Interviewer: What is the target, and where does the binder sit?

Designer: It is a bacterial NADH dehydrogenase, possibly a single domain of it. An antibody Fv is modelled against several strands, their neighbouring loops and a helix.

Interviewer: The target sequence is: MKSPKTITICMGSSCFSRGNNQNLKIIQEIISGYEGIDVQLSGALCQEQCSKGPVLYLGDTMFSCVDSSEIADLVETYINS

The starting Fv is: VH: EVQLVQSGAEVKKPGESLRISCKGSGYTLNYQPVEWVRQMPGKGLEWMGDIVLHKSVTTYSPSFQGHVTISADKSISTAYLQWSSLKASDTAMYYCARQSDDRAIPFAYWGQGTLVTVSS VL: DIVMTQTPLSLPVTPGEPASISCKSSQSLRGNLLGKIDLTWYLQKPGQSPQLLIYWVSNRASGVPDRFSGSGSGTDFTLKISRVEAEDVGVYYCQNYNGDSVTFGQGTKLEIK

This is the structural model for those sequences.
């Protein structure tokens, strides 16, 4: 069986104000719609990587410049992979 | 698999303009930076800057800010490095690189390099 | 910005003997969002592009022999080769990446004596 899916989102003030506050809400809604899949969502503070914010990780893969219009497809693709 | 294919070698004169390219293949998302690295003859690796193709967001090394232009065309998964007026000191090998798809490992994949020779 | 300093710059070795390369940062390296330190080692063999060797301080990239190992913390990092082979000839670079800034060490040229 596959390991749990992990999503790590930057909670730093720059990334949060650039869109990760909304991205976080969207991710939480998507996860709530999946049953039988172990998805771990955590927040962390980045080292001021603001020029490429908002930043998040799907598993070990970094995604930068992610806005709210794109987050659902990225997360759905990852969860179902 | 991820491949980065760079444009061919260039021989130019001082004062000429030049744009070289780095085309990615084998990936569908352009959310990771494409990096540019200079290696002057017999010298080490120097990071020049990068671009996130999806939004054309650039970051420049302070040493290269104002000296080169990094740009992209995401519709063909291509990053560009450009000079408006070449100098002899721009003679170098130029590499592009990017992170791996399954881990955020910086510079996991490298292009083959583009040799730029600038001489009068 | 962080400066990465490699020693030695030239490393002649006898085949079958161990080799060790030091990489020191001007400041302690902090973890990325995953808590991993982005301290990476590359090998550039003669006439080739650089290739990934070690990531996150100590993880070998796919296909890298187990005679290569990385270690370190804080400001001090080390790449070790337990038994040097002829195919290991080239220039080794350490690198720190923090998303907005990338710094390479000066390189260590390993050659067979």
């Amino acid at each position: 069986m596959k390991s749990p899916k992990t999503i790590t989102i930057c909670m730093g003030s720059s990334c949060f104000s650039r869109g990760n506050n909304q991205n976080l809400k969207i991710i939480q809604e998507i996860i709530s719609g999946y049953e039988g899949i172990d998805v771990q969502l955590s927040g962390a503070l980045c080292q001021e990587q603001c020029s490429k914010g908002p930043v998040l990780y799907l598993g070990d893969t970094m995604f930068s410049c992610v806005d709210s219009s794109e987050i659902a497809d990225l997360v759905e693709t990852y969860i179902n992979s | 698999e991820v491949q980065l294919v760079q444009s061919g070698a260039e021989v130019k004169k001082p004062g000429e303009s030049l744009r070289i390219s780095c085309k990615g293949s084998g990936y569908t998302l352009n959310y990771q930076p494409v990096e540019w690295v200079r290696q002057m003859p017999g010298k080490g690796l120097e990071w020049m800057g990068d671009i996130v193709l999806h939004k054309s967001v650039t970051t420049y090394s302070p040493s290269f800010q104002g000296h080169v232009t990094i740009s992209a065309d995401k519709s063909i998964s291509t990053a560009y490095l450009q000079w408006s007026s070449l100098k002899a000191s721009d003679t170098a090998m130029y590499y592009c690189a990017r992170q791996s798809d399954d881990r955020a490992i910086p510079f996991a994949y490298w292009g083959q390099g583009t040799l730029v020779t600038v001489s009068s | 910005d962080i400066v990465m300093t490699q020693t030695p710059l030239s490393l002649p070795v006898t085949p079958g003997e161990p080799a060790s390369i030091s990489c020191k940062s001007s400041q302690s390296l902090r973890g990325n969002l995953l808590g991993k330190i982005d301290l990476t080692w590359y090998l550039q063999k003669p006439g080739q592009s650089p290739q990934l060797l070690i990531y996150w301080v100590s993880n070998r990239a796919s296909g890298v022999p187990d005679r290569f190992s990385g270690s370190g913390s804080g400001t001090d990092f080390t790449l070790k080769i337990s038994r040097v082979e002829a195919e290991d000839v080239g220039v080794y670079y350490c690198q720190n990446y923090n998303g907005d800034s990338v710094t390479f060490g000066q390189g260590t040229k390993l050659e067979i004596k």

Designer: All structures and binding outcomes here come from computational prediction, not measurement. HC and LC mark the binder's heavy and light chain residues; unprefixed residues are the target's. Numbering is sequential along each chain.

Interviewer: LC G99, in CDR-L3, makes a backbone hydrogen bond to K52. What happens to binding with LC G99L?

Designer: Predicted binding improves, making this the current lead. Leucine keeps that bond and nestles against C50, K52, V55 and M62. Filling this largely hydrophobic patch probably outweighs losing the HC Q99 bond to M62 and the LC D100 salt bridge to K52.

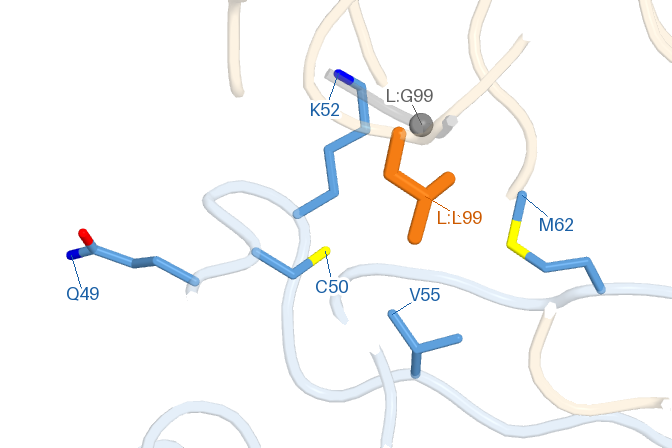
LC G99L beside Q49, C50, K52, V55 and M62, with the old residue gray, the new orange and the target blue. Only one of the repeated predictions is pictured each time, with dashes for its possible hydrogen bonds; a bond that most other predictions lack is treated as absent in the text.

Interviewer: LC L33, in CDR-L1, touches C10, A44, L45, C46, V55 and Y57. How does LC L33M affect recognition?

Designer: Predicted recognition is essentially the same, so the current lead stays. Methionine reaches T8 and I9 but leaves V55, perhaps an even trade.

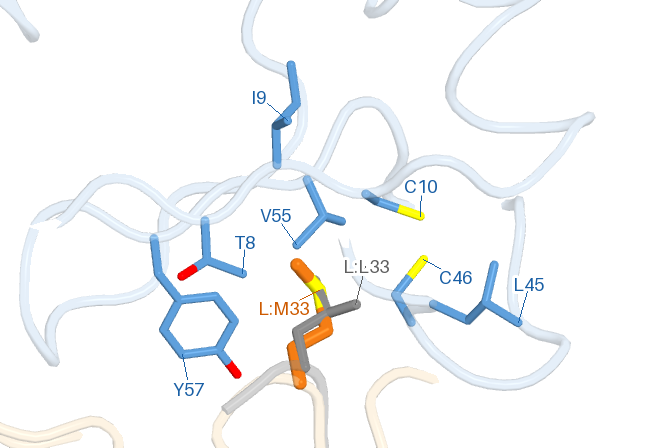
LC L33M among T8, I9, C10, V55 and Y57.

Interviewer: Neighbouring LC L34 rests against Y57 and D60. Is binding impaired by LC L34Y?

Designer: No, it's predicted to be preserved, though the mutation isn't kept. Tyrosine retains Y57 and hydrogen-bonds to the D60 backbone, but HC A104 loses its own bond there, possibly cancelling the benefit.

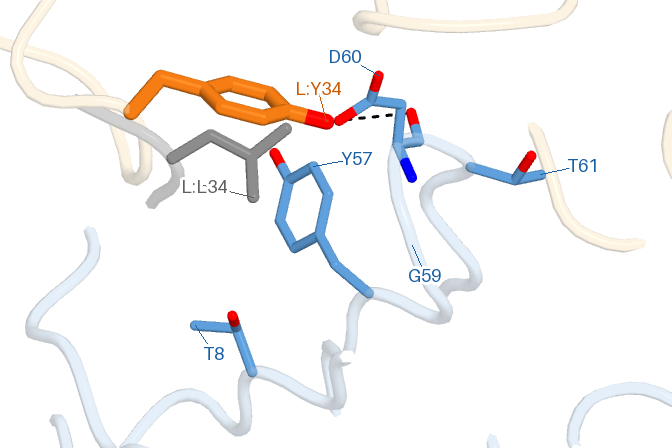
LC L34Y near Y57, G59 and D60.

Interviewer: HC H54, in CDR-H2, touches C65 and hydrogen-bonds to its backbone and to E70. What is the net effect of HC H54N?

Designer: No net effect is predicted, and histidine stays. Asparagine makes both hydrogen bonds, suggesting the ring is dispensable.

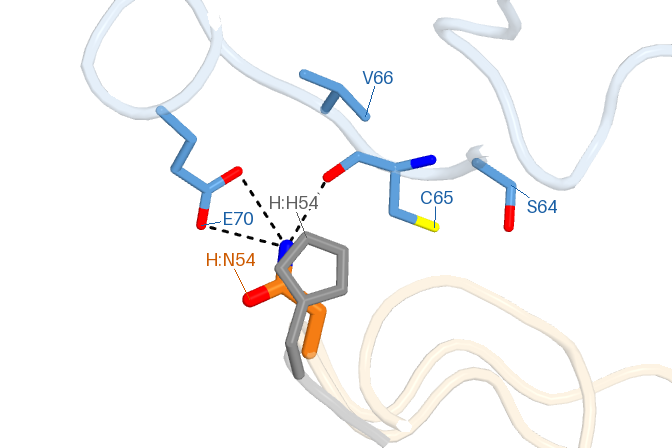
HC H54N beside C65 and E70.

Interviewer: HC Y31, in CDR-H1, lies against F63, V66, E70 and L74, hydrogen-bonding to E70 and, through its backbone, to S64. Would HC Y31L bind weaker or stronger?

Designer: Weaker, by prediction. Leucine holds F63, L74 and S64 but loses V66 and E70, and the HC K55 salt bridge to E70 disappears. It seems too short to span strand and helix as tyrosine does.

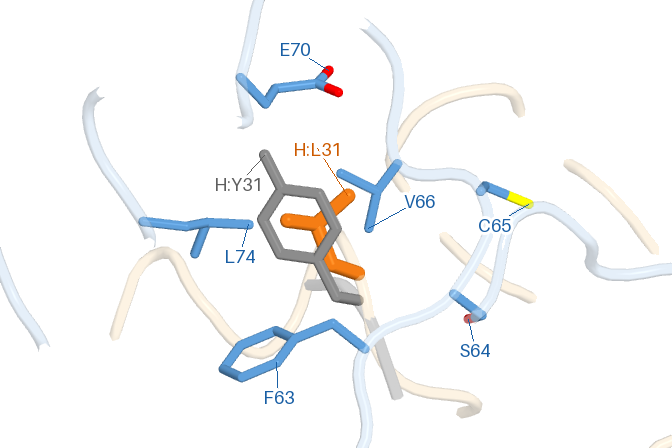
HC Y31L facing F63, S64, V66, E70 and L74.

Interviewer: HC V52, in CDR-H2, sits against K52 and C65. What happens with HC V52Y?

Designer: Predicted binding deteriorates sharply. Tyrosine keeps K52 and swaps C65 for S64, to which it hydrogen-bonds, while HC Y31 loses its S64 bonds and V66 contact. The bulky ring probably disrupts that neighbouring backbone pairing.

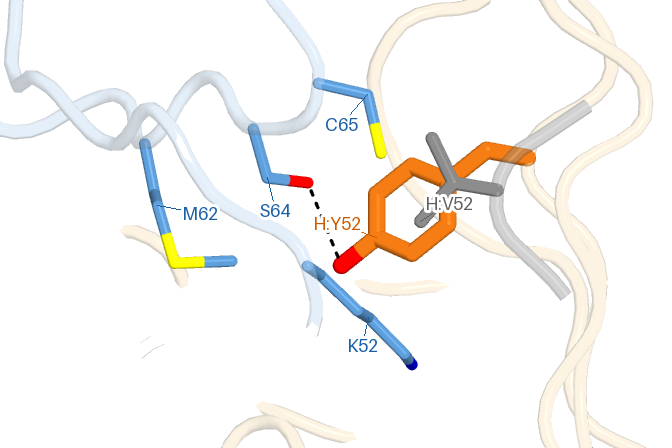
HC V52Y near K52, S64 and C65.

Interviewer: HC A104, in CDR-H3, touches Y57 and pairs backbones with D60, while LC L34 touches both. How does HC A104S/LC L34Q affect recognition?

Designer: Modelled recognition improves, and this variant becomes the current lead. Serine hydrogen-bonds to the D60 and M62 backbones; glutamine keeps Y57 and hydrogen-bonds to D60. Polar groups plausibly suit this stretch better than hydrocarbons, though neither mutation can be credited alone.

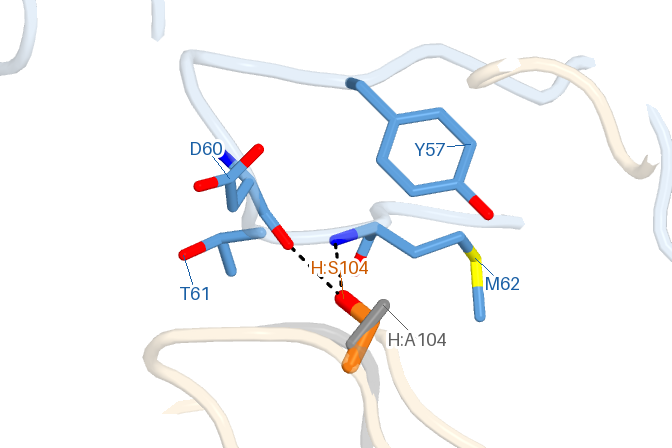
HC A104S beside Y57, D60, T61 and M62.

Interviewer: LC D100, in CDR-L3, touches C50 and hydrogen-bonds to C50 and S51. What is the net effect of LC D100L?

Designer: A net loss in predicted binding. Leucine lies against E48 and Q49 instead. Its side chain cannot hydrogen-bond, which likely makes it a poor partner for this polar loop.

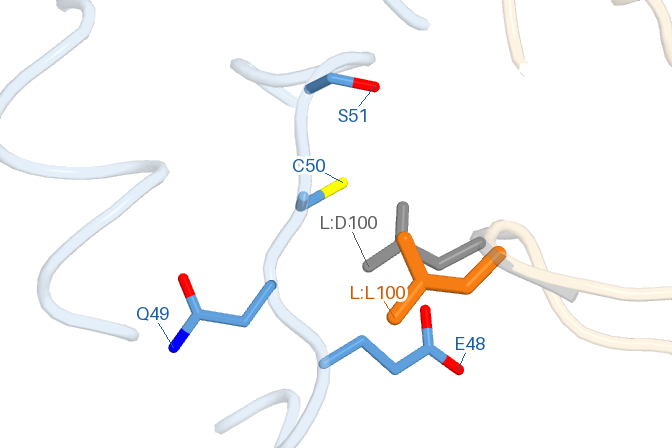
LC D100L along E48, Q49, C50 and S51.

Interviewer: HC Y31 still covers F63, V66, E70 and L74 and bonds to S64. Would HC Y31L bind weaker or stronger on the current lead?

Designer: Much weaker, the prediction says. Again the V66 and E70 contacts go, along with the HC K55 bridge to E70. The S64 bonds survive, pointing to the side chain's reach as what matters.

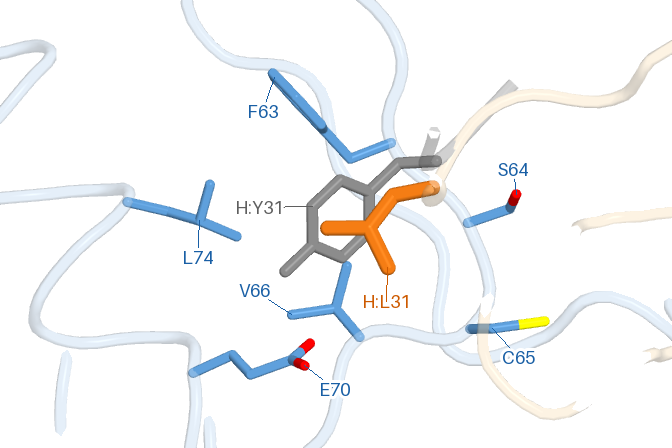
HC Y31L beside F63, V66, E70 and L74.

Interviewer: HC L29, in CDR-H1, leans on F63. What happens with HC L29G?

Designer: Binding is expected to stay level, and leucine remains. Glycine has no persistent target contact, so this position looks peripheral.

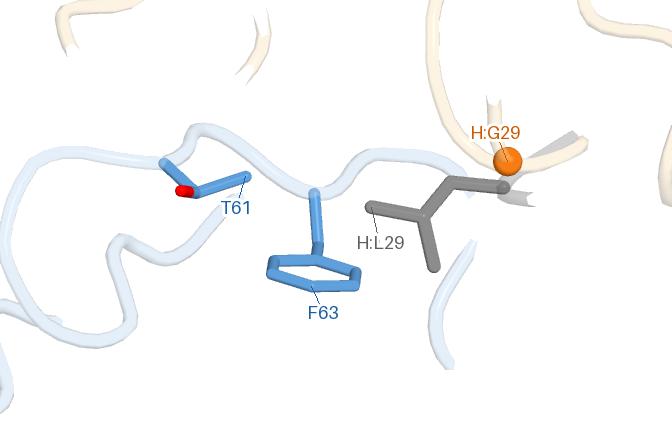
HC L29G near T61 and F63.

Interviewer: HC D102 only grazes D60 and T61, while HC S104 bonds to the D60 and M62 backbones. How does HC D102G/HC S104P affect recognition?

Designer: Predicted recognition suffers badly. Glycine pairs backbones with T61, and proline touches Y57 and D60. But serine's bonds vanish, as do those from HC D101 to T61 and LC Q34 to D60. Proline, rigid and unable to donate hydrogen bonds, is a plausible cause, but glycine's flexibility could contribute.

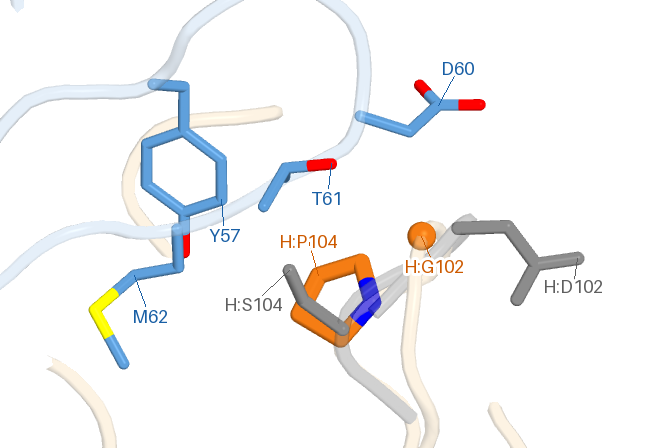
HC D102G/HC S104P beside Y57, D60, T61 and M62.

Interviewer: Is binding impaired by HC S104R, replacing that same partner of D60 and M62?

Designer: Yes, it's predicted to be impaired. Arginine forms a salt bridge with E48 and touches Y57, which apparently doesn't repay losing serine's bonds to the target backbone.

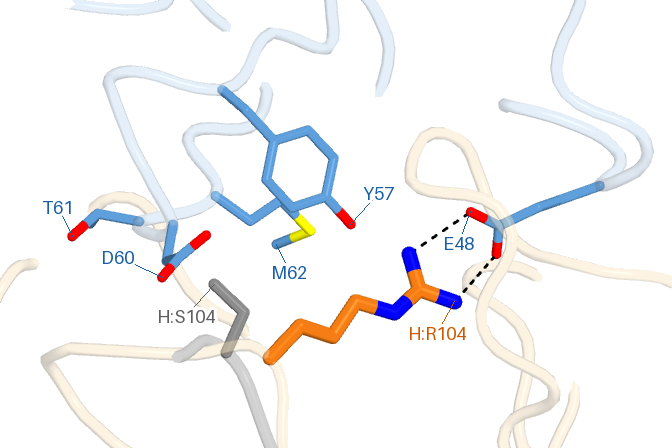
HC S104R near E48, Y57, D60 and M62.

Interviewer: HC V52 still touches K52 and C65. Would HC V52D bind weaker or stronger?

Designer: Far weaker, by prediction. No reliable bound arrangement emerges, so contacts can't explain it. Burying a charge where valine sits may be costly, even beside a lysine.

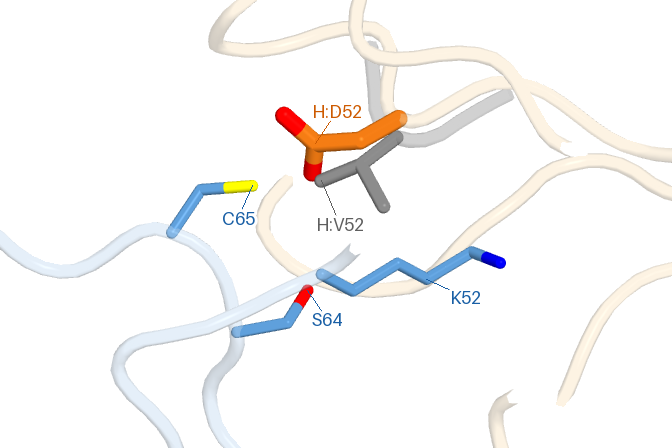
HC V52D with K52, S64 and C65.

Interviewer: In CDR-L1, LC G31 bonds through its backbone to Q47, while LC Q34 touches Y57 and bonds to D60. What happens with LC G31R/LC Q34Y?

Designer: Predicted binding deteriorates. Arginine keeps the Q47 bond, tyrosine keeps Y57 but bonds to the D60 backbone instead, and LC L33 loses C10 and V55. The loop may sit less snugly, though the two mutations' effects can't be separated.

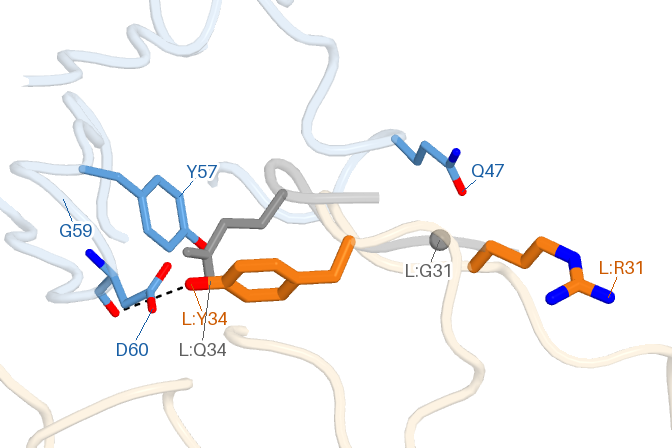
LC G31R/LC Q34Y near Q47, Y57 and D60.

Interviewer: HC D101, in CDR-H3, makes a backbone hydrogen bond to T61. How does HC D101T affect recognition?

Designer: Computed recognition looks essentially the same, so aspartate stays. Threonine makes the same backbone bond, suggesting the charge matters little.

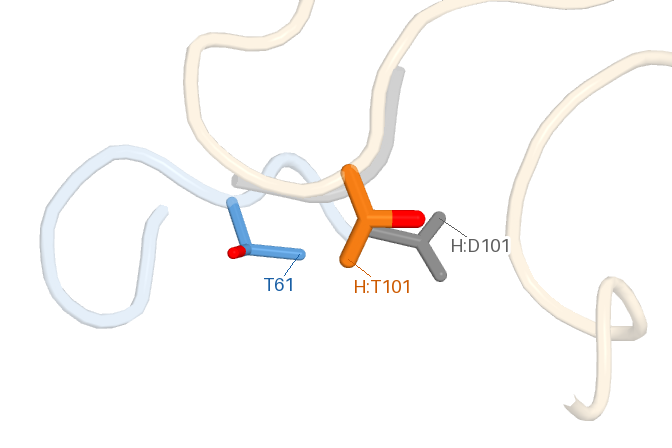
HC D101T beside T61.

Interviewer: LC L33 still touches C10, A44, L45, C46, V55 and Y57. Is binding impaired by LC L33M on the current lead?

Designer: Not at all; predicted binding is enhanced, and the mutation is kept. The longer, flexible methionine again trades V55 for T8 and I9. Those contacts don't explain why it helps only now; the intervening HC A104S/LC L34Q may alter how the loop settles.

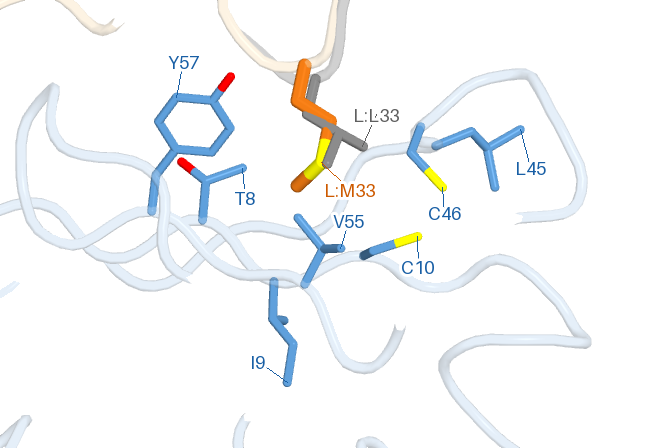
LC L33M among T8, I9, C10, L45, C46, V55 and Y57.

Interviewer: Which design comes out best overall?

Designer: The one carrying HC A104S/LC L33M/LC L34Q/LC G99L. It is predicted to bind far better than the start, with a confidently modelled interface.

Its sequence is: VH: EVQLVQSGAEVKKPGESLRISCKGSGYTLNYQPVEWVRQMPGKGLEWMGDIVLHKSVTTYSPSFQGHVTISADKSISTAYLQWSSLKASDTAMYYCARQSDDRSIPFAYWGQGTLVTVSS VL: DIVMTQTPLSLPVTPGEPASISCKSSQSLRGNMQGKIDLTWYLQKPGQSPQLLIYWVSNRASGVPDRFSGSGSGTDFTLKISRVEAEDVGVYYCQNYNLDSVTFGQGTKLEIK

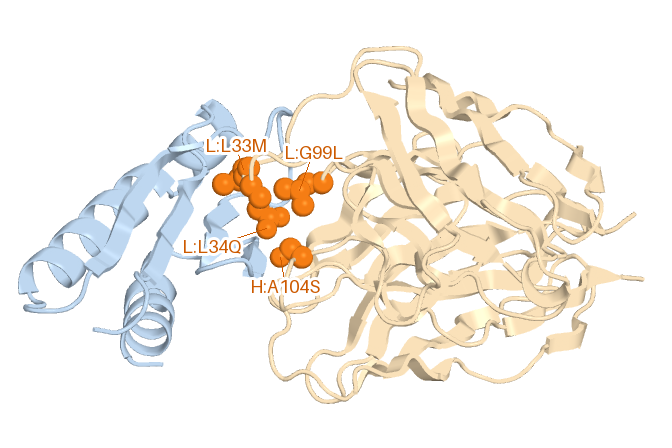
The final complex, with the target pale blue, the binder pale orange and the mutated side chains as orange spheres.

Interviewer: What does this target want from a binder?

Designer: The predictions favor hydrophobic side chains sized to their patches: tyrosine at HC 31 spanning F63, V66, E70 and L74, compact valine at HC 52 against K52 and C65, and leucine at LC 99 over C50, V55 and M62. Methionine at LC 33, reaching T8 and I9, is favored once HC S104 and LC Q34 are present.

They also favor polar partners alongside: that serine and glutamine pair for D60 and M62, and aspartate at LC 100 for C50 and S51. HC 29, HC 54 and HC 101 each tolerate the one substitution tried. The predictions argue against leucine at HC 31 or LC 100, a bulky ring or negative charge at HC 52, and changes at HC 104 that give up its bonds to the target backbone.